The target was the Effector-associated domain-containing protein from unclassified Moorena.

Target sequence: MNLSGQQRKQLQEALIKAFPDKSSLEQMLSFELNKNLNAISGGANLKEVVFELIKIAEAENWIKDLIYGARELGGRRYGLKQLIRQECNDL

Starting nanobody, numbered sequentially along the chain: DVQLVESGGGLVQAGGSLRLSCAASGFTSPDTKYYWGRQAPGKGREWVSGIRAEDGKTAYASSVKGRFTISRDNAKNTLYLQMNNLKPEDTALYYCVKRIIIRPPGTNDFNVYEYWGQGTQVTVSS

Predicted starting complex, target first:
Amino acid sequence: MNLSGQQRKQLQEALIKAFPDKSSLEQMLSFELNKNLNAISGGANLKEVVFELIKIAEAENWIKDLIYGARELGGRRYGLKQLIRQECNDL
Amino acid sequence: DVQLVESGGGLVQAGGSLRLSCAASGFTSPDTKYYWGRQAPGKGREWVSGIRAEDGKTAYASSVKGRFTISRDNAKNTLYLQMNNLKPEDTALYYCVKRIIIRPPGTNDFNVYEYWGQGTQVTVSS
């Protein structure tokens, strides 16, 4: 699954709202995806961490898993549901 | 058939405790995850806590961490939420969710099946 530039921006904004610190984002990745955030990104701030996270998830073909996992733990109220409808159309 | 039935809600004073139960029958796989969520009046649904069927790993929303404890009794197929030091802002309908992920062989895709209970009301008076 490949995201448009606008979809990447929307996903980044939604992730930051849903996971407002590195600890909460780390918990989501570990619990939902069995991923280690520190092995994925060494960014100095949350915006850099999320940008690198999305880039790697796309390159390694688990962007759908990221969106779905983030929806479940980040809350459906931050627009992640709309991204899931557009990218993961059938469930 | 998968069915979820919550119980244990009620009226409690601030600082008090409650223990919620969710009888969660039906199919369970290693990829199954269980969640507690809540919905306060006039607000959207909020994730509270989760537990993985495979290894019992837990996760908590920051608003409840240190106060709430999720657990599961595999023999009884029952999910619990121990809620301590309750606050008026914890007032909500609490519901359990069972999520099953199926990854068909020969694909990079997956299916998610979610099952929801009807919920049990928790009211915390000040």

All structures and binding outcomes here were computed, not measured.

## Round 1: Position 114

For the Glu114Gly variant, predicted affinity declined sharply. In the starting binder, this CDR3 glutamate formed a salt bridge with the target's Arg76, despite sitting near the like-charged Glu72. With glycine, no reliable binding pose emerged. Losing the side chain or loosening the backbone could have been responsible, and the starting design remained the running best.

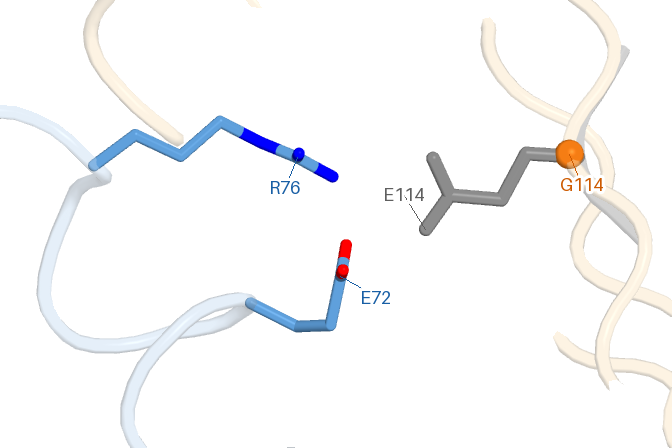
Glu114Gly overlaid on the earlier pose, with the old side chain in gray, the new residue in orange, and target Glu72 and Arg76 in blue. These views use one predicted model apiece and draw its polar contacts as dashes; the discussion ignores those that don't recur across predictions.

## Round 2: Positions 33, 57 and 110

The Lys33Gln/Lys57Asp/Phe110Asn variant lost much of its predicted affinity and was dropped. Originally, Lys33 in CDR1 lay against target Phe31 and Glu32, Lys57 in CDR2 hydrogen-bonded to target Ser30, and Phe110 in CDR3 covered target Lys64, Asp65 and Tyr68. The variant could not be placed with confidence, and with every loop altered, no single change could be blamed.

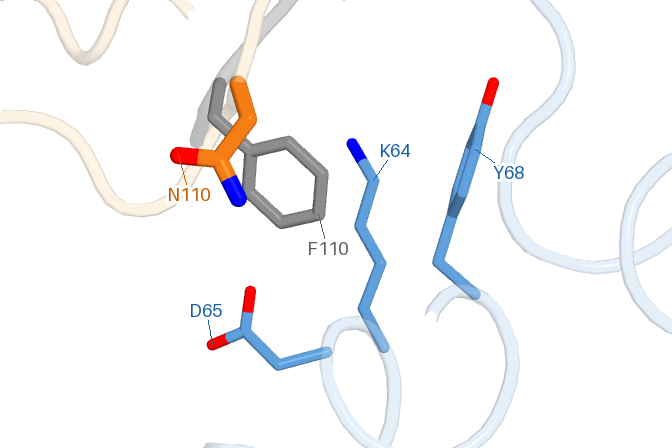
Phe110Asn overlaid on the earlier pose, beside target Lys64, Asp65 and Tyr68.

## Round 3: Position 35

When it came to Tyr35Lys, modelled binding got far worse. The CDR1 tyrosine had rested against target Phe31 and Leu73 while hydrogen-bonding to Glu32. Lysine might seem a good partner for that glutamate, but it gave no convincing complex. The hydrophobic neighbors probably needed the aromatic ring, and Tyr35 stayed.

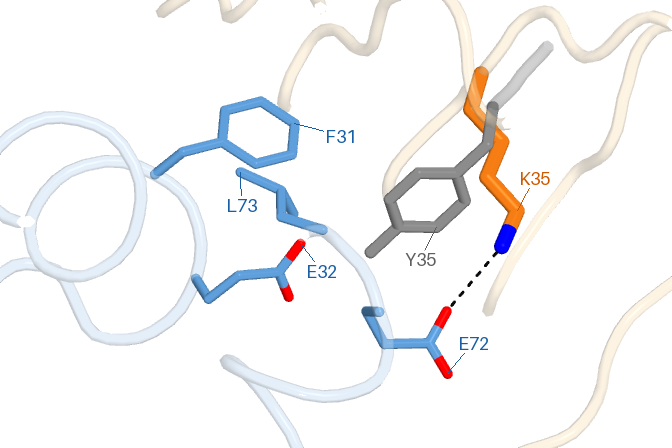
Tyr35Lys with target Phe31, Glu32, Glu72 and Leu73.

## Round 4: Position 33

For Lys33Val, computed affinity fell steeply, and the change was discarded. No dependable pose was found. Lysine's long hydrocarbon stem and charged tip plausibly suited the target's adjacent Phe31 and Glu32, whereas short, branched valine offered neither the reach nor the charge.

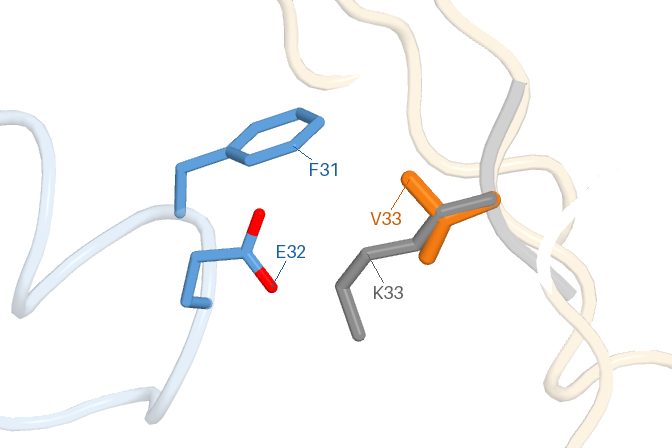
Lys33Val overlaid on the earlier pose, beside target Phe31 and Glu32.

## Round 5: Positions 57, 110 and 114

The Lys57Asn/Phe110Asp/Glu114Gln variant lost a great deal of predicted affinity and was set aside. Binder Asn57 still hydrogen-bonded to target Ser30, and Gln114 traded the salt bridge with target Arg76 for a hydrogen bond to Glu72. Asp110, however, kept none of the phenylalanine's packing.

The pose shifted too, breaking the salt bridges from binder Arg103 and Asp109 to target Asp65 and Lys64. Replacing a ring with a negative charge near Asp65 was a likely cause, though it was not tested alone.

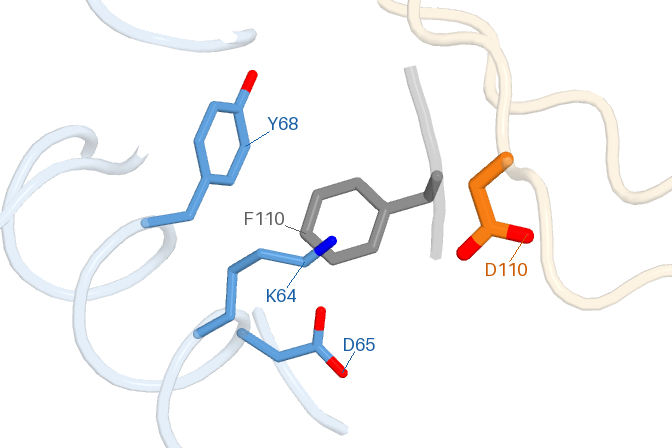
Phe110Asp with target Lys64, Asp65 and Tyr68.

## Round 6: Positions 101 and 108

Now, with Ile101Arg/Asn108Asp, predicted binding got better, and this became the running best. Neither CDR3 position had been in steady contact with the target. The new Arg101 formed a salt bridge with target Asp65 and leaned on Tyr68, while binder Arg99 gained packing and a hydrogen bond with that same tyrosine. Asp108 found no lasting partner, so the contacts pointed toward Arg101, although the two changes were not separated.

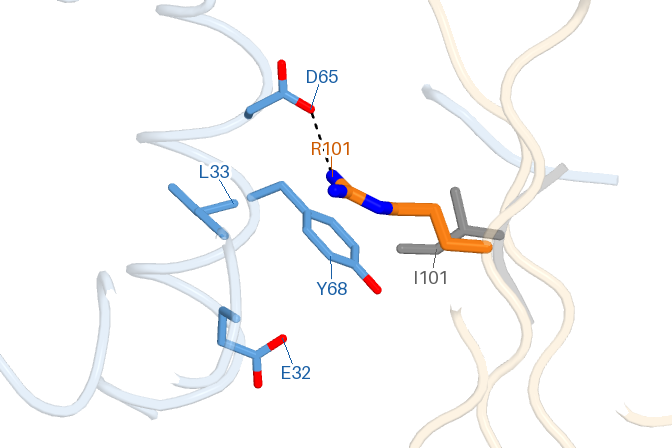
Ile101Arg with target Glu32, Leu33, Asp65 and Tyr68.

## Round 7: Positions 33 and 103

For the Lys33Trp/Arg103Asn variant, expected affinity dropped heavily, leaving the running best unchanged. A bulky ring replaced the lysine beside target Phe31 and Glu32, and CDR3 lost the arginine at 103 that had paired with target Asp65. Either could have hurt, and there was no trustworthy pose to help tell them apart.

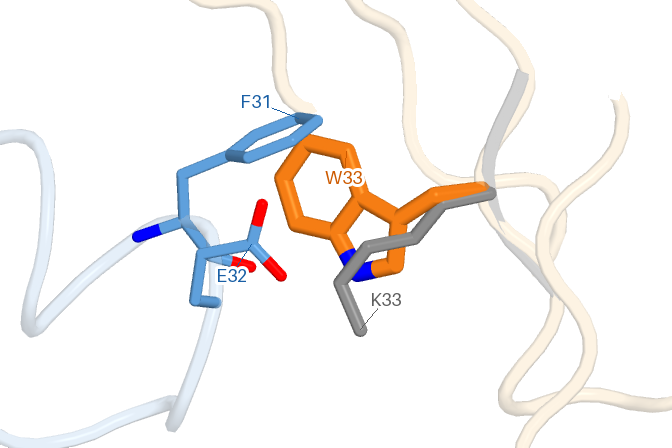
Lys33Trp overlaid on the earlier pose, beside target Phe31 and Glu32.

## Round 8: Position 112

The Val112Phe variant suffered a large loss of predicted affinity and was not kept. Like valine, the phenylalanine in CDR3 sat against target Tyr68. But binder Arg99 and Arg101 both lost their hold on that tyrosine, suggesting that the larger ring made its contact by crowding out its neighbors.

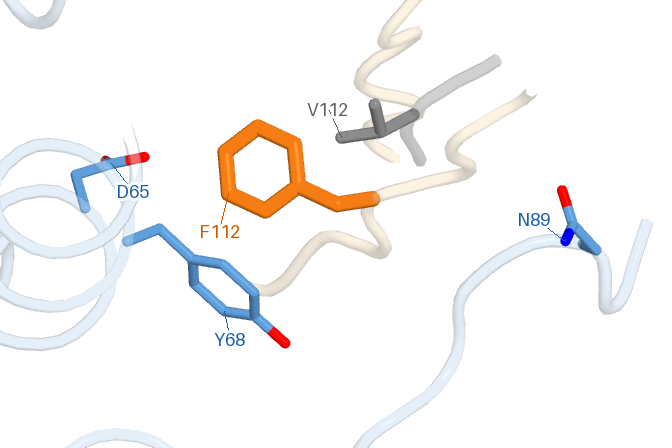
Val112Phe with target Asp65, Tyr68 and Asn89.

## Round 9: Positions 110, 111 and 113

As for Phe110Leu/Asn111Tyr/Tyr113Leu, modelled binding got worse, and these CDR3 changes were dropped. Leu110 touched the same target residues as phenylalanine had. Positions 111 and 113 had made no steady contact before, and now Tyr111 only grazed target Leu91 while Leu113 stayed uninvolved.

Elsewhere, binder Arg99 lost its bonds to target Glu32 and Tyr68 and came near the like-charged Arg76, and binder Asp109 lost its bridge to target Lys64. The cost may therefore have come from a rearranged loop.

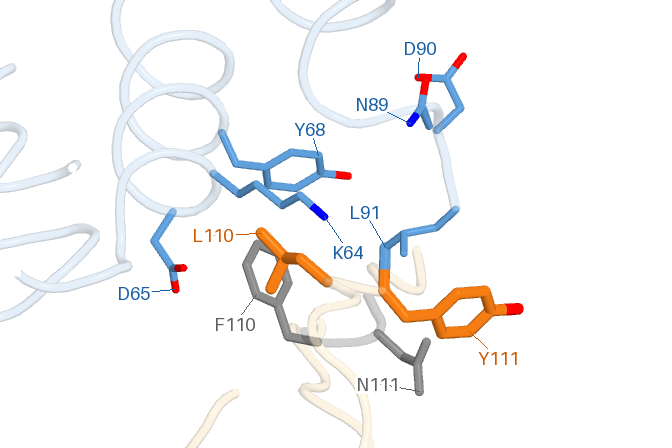
Phe110Leu/Asn111Tyr with target Lys64, Asp65, Tyr68, Asn89, Asp90 and Leu91.

## Round 10: Position 99

For the Arg99Lys variant, predicted affinity improved, making it the running best. The CDR3 arginine had formed salt bridges with target Glu32 and Glu72 and also engaged Tyr68. Lysine kept only the packing and salt bridge with Glu72. The contacts did not explain the gain, a reminder that a better-connected residue need not make a better design.

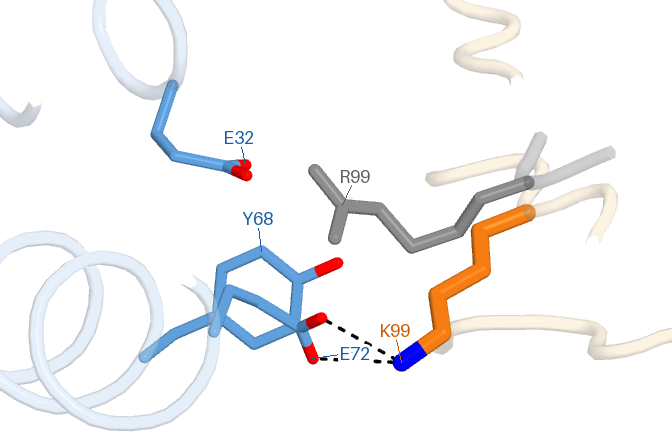
Arg99Lys with target Glu32, Tyr68 and Glu72.

## Round 11: Positions 52 and 109

The Arg52Pro/Asp109Phe variant lost much of its computed affinity and was discarded. Arg52 in CDR2 had hydrogen-bonded to the backbone of target Ser30 and Phe31 and lain against Phe31, while binder Asp109 had paired with target Lys64. Proline cannot donate those hydrogen bonds, and phenylalanine carries no charge. Either might explain why no credible pose appeared.

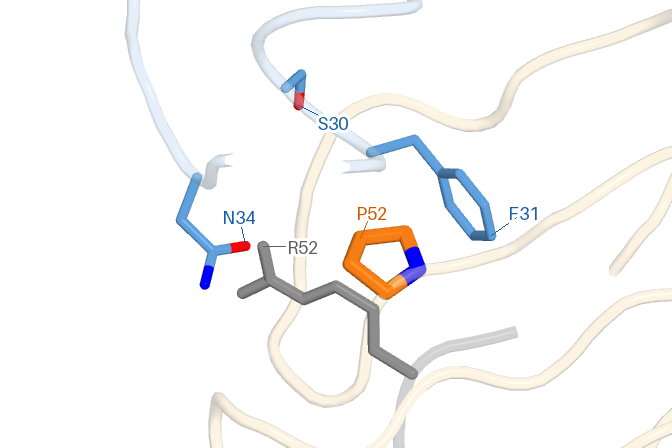
Arg52Pro with target Ser30, Phe31 and Asn34.

## Round 12: Position 101

When it came to Arg101Lys, predicted binding stayed about where it was, so the running best kept arginine. In that design's model, Arg101 touched target Tyr68 but lacked its earlier bridge to Asp65. Lysine made both contacts without a clear benefit, suggesting that either long, positive side chain could serve here.

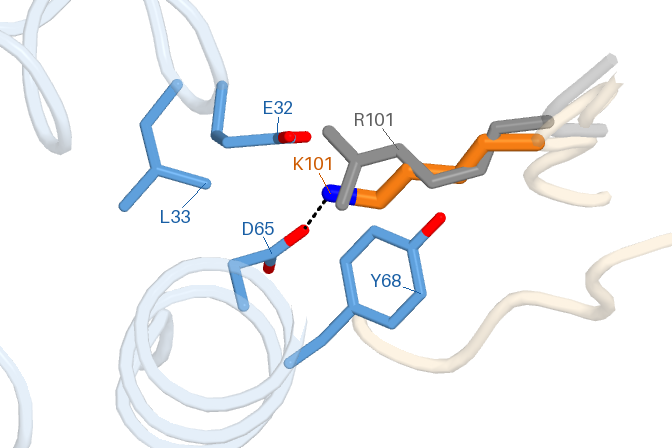
Arg101Lys with target Glu32, Leu33, Asp65 and Tyr68.

## Round 13: Alanine at 99

For Lys99Ala, modelled affinity declined, and lysine stayed. Alanine made no lasting contact with the target, giving up the packing and salt bridge with Glu72. As the only change, it supported the idea that reaching this glutamate was worthwhile.

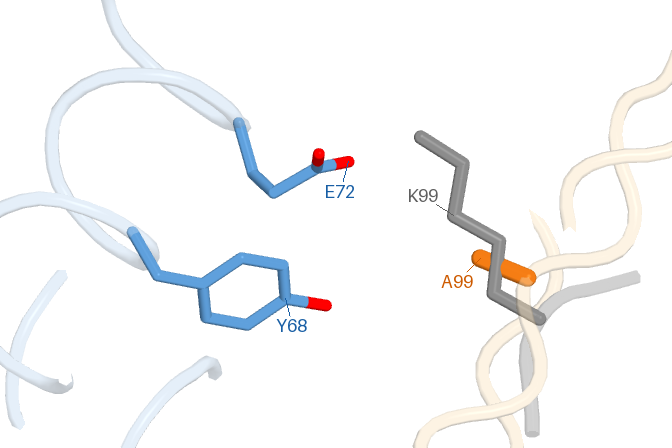
Lys99Ala with target Tyr68 and Glu72.

## Round 14: Positions 99 and 108

The Lys99Arg/Asp108Ser variant lost predicted affinity and was not carried forward. Arginine kept the bridge to target Glu72 and added contact with Tyr68, while serine, like the aspartate before it, only brushed target Asn61 and Asp65. These contacts offered no clear reason for the loss. It agreed with round 10's preference for lysine, though the serine may have contributed.

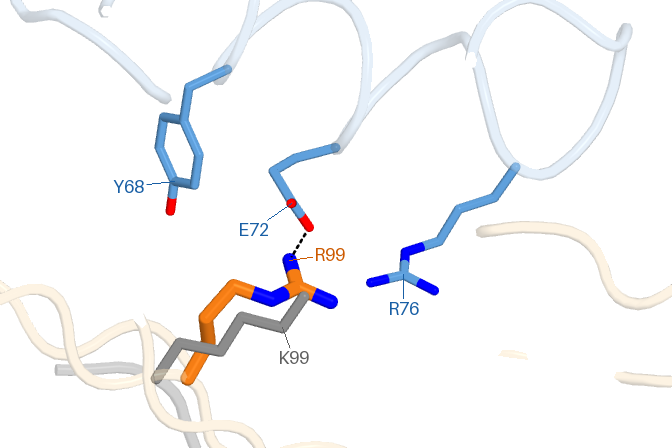
Lys99Arg with target Tyr68, Glu72 and Arg76.

## Round 15: Glycine at 99

Now, with Lys99Gly, expected binding got far worse, and lysine again stayed. Contact with target Glu72 vanished, and the binder's framework residue Trp47 also lost a hydrogen bond to the backbone of target Leu73. Glycine's flexibility may have unsettled the surrounding interface, which would explain why it cost more than alanine.

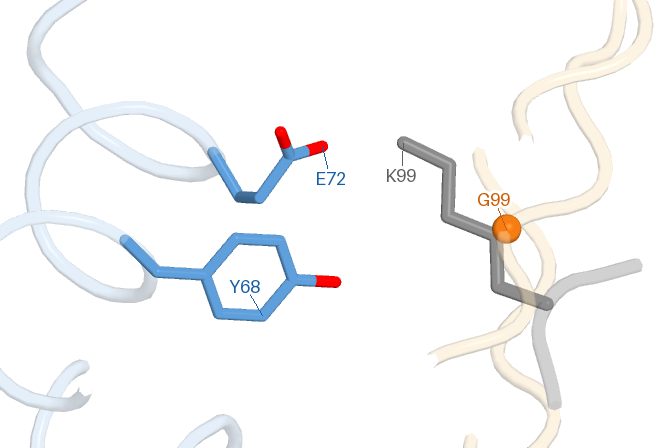
Lys99Gly with target Tyr68 and Glu72.

## Round 16: Alanine at 112

For the Val112Ala variant, computed affinity declined, so valine was retained. Alanine no longer reached target Tyr68, and a new hydrogen bond from the backbone of binder Phe110 to target Lys64 apparently did not compensate. Together with round 8, this suggested a space suited to a medium-sized side chain.

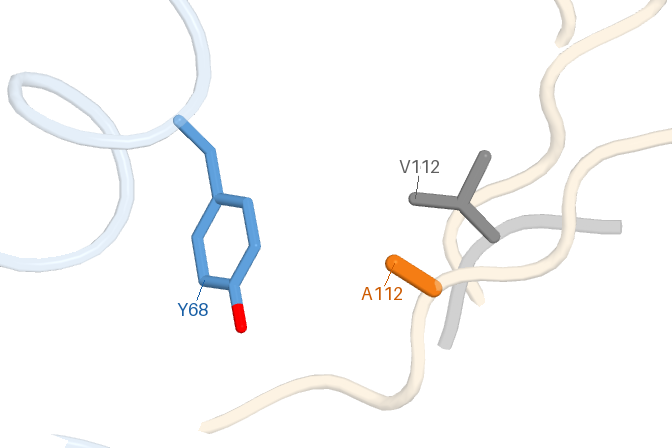
Val112Ala with target Tyr68.

## Round 17: Positions 52, 58 and 99

The Arg52Lys/Thr58Leu/Lys99Gly variant lost a great deal of predicted affinity and was dropped. Its pose was uncertain. In CDR2, Arg52 had gripped target Ser30 and Phe31, whereas Thr58 had only skimmed Phe31. Since Lys99Gly had been very costly alone, this round revealed little about the other two changes.

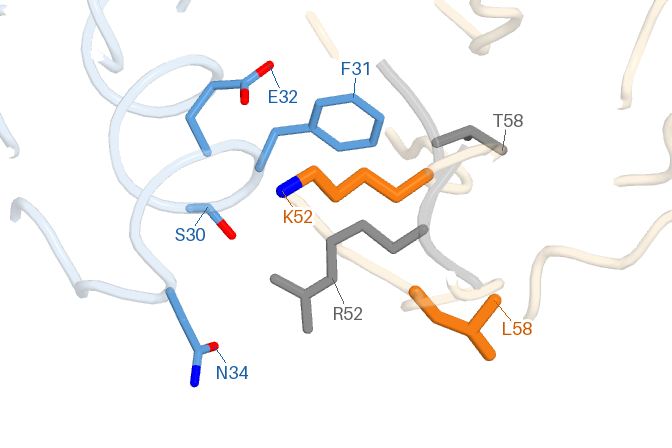
Arg52Lys/Thr58Leu with target Ser30, Phe31, Glu32 and Asn34.

## Round 18: Positions 57, 104 and 109

When it came to Lys57Arg/Pro104Leu/Asp109Thr, predicted binding got better, giving a new running best. Arg57 kept lysine's hydrogen bond to target Ser30 and, with its broader hydrogen-bonding head, also reached the Ser30 backbone and Asn34. Binder Arg52 let go of that backbone.

In CDR3, Leu104 made no steady contact, just like the proline. Thr109 hydrogen-bonded to target Lys64, while binder Asp108 took over the salt bridge to it and bonded to the backbone of target Met1. The gain could not be assigned to any one change.

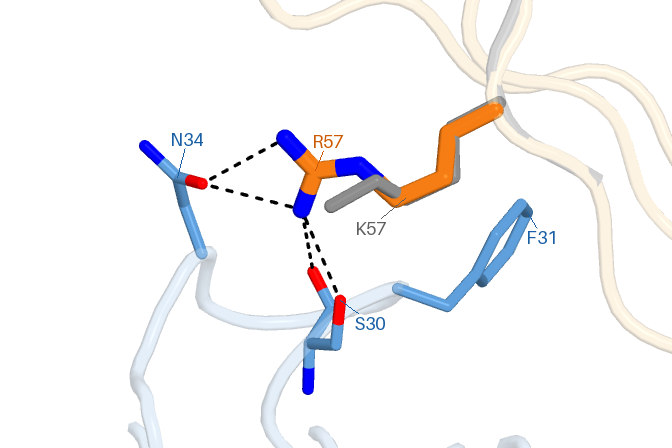
Lys57Arg with target Ser30, Phe31 and Asn34.

## What this target wanted

The best design overall carried Lys57Arg/Arg99Lys/Ile101Arg/Pro104Leu/Asn108Asp/Asp109Thr. It had a confidently modelled interface and was predicted to bind far better than the start.

Final sequence: DVQLVESGGGLVQAGGSLRLSCAASGFTSPDTKYYWGRQAPGKGREWVSGIRAEDGRTAYASSVKGRFTISRDNAKNTLYLQMNNLKPEDTALYYCVKKIRIRLPGTDTFNVYEYWGQGTQVTVSS

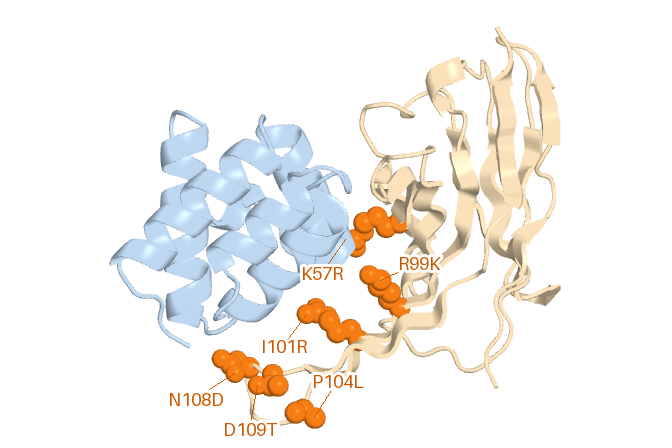
The whole final complex, with the target in pale blue, the binder in pale orange and the changed side chains as orange spheres.

Around target Ser30, Phe31 and Glu32, the predictions favored binder side chains that combined packing with hydrogen bonding: lysine at 33, tyrosine at 35 and, on less direct evidence, arginines at 52 and 57. Binder Trp47, Ala59 and Tyr60 added contacts with target Leu73, Phe31 and Gln27 but were never varied.

Along the target helix bearing Lys64, Asp65, Tyr68 and Glu72, they favored positive CDR3 residues facing the acids: lysine at 99, arginine or lysine at 101, and probably arginine at 103. Target Tyr68 was best served by valine at 112 and, apparently, phenylalanine at 110, while target Lys64 was met by acidic or polar residues at 108 and 109.

The predictions argued against glycine at binder positions 99 or 114, valine at 33, lysine at 35, and a much larger or smaller side chain at 112. Several costly changes also disrupted contacts made by other residues, so a favorable side chain had to suit its neighbors in the binder as well as the target.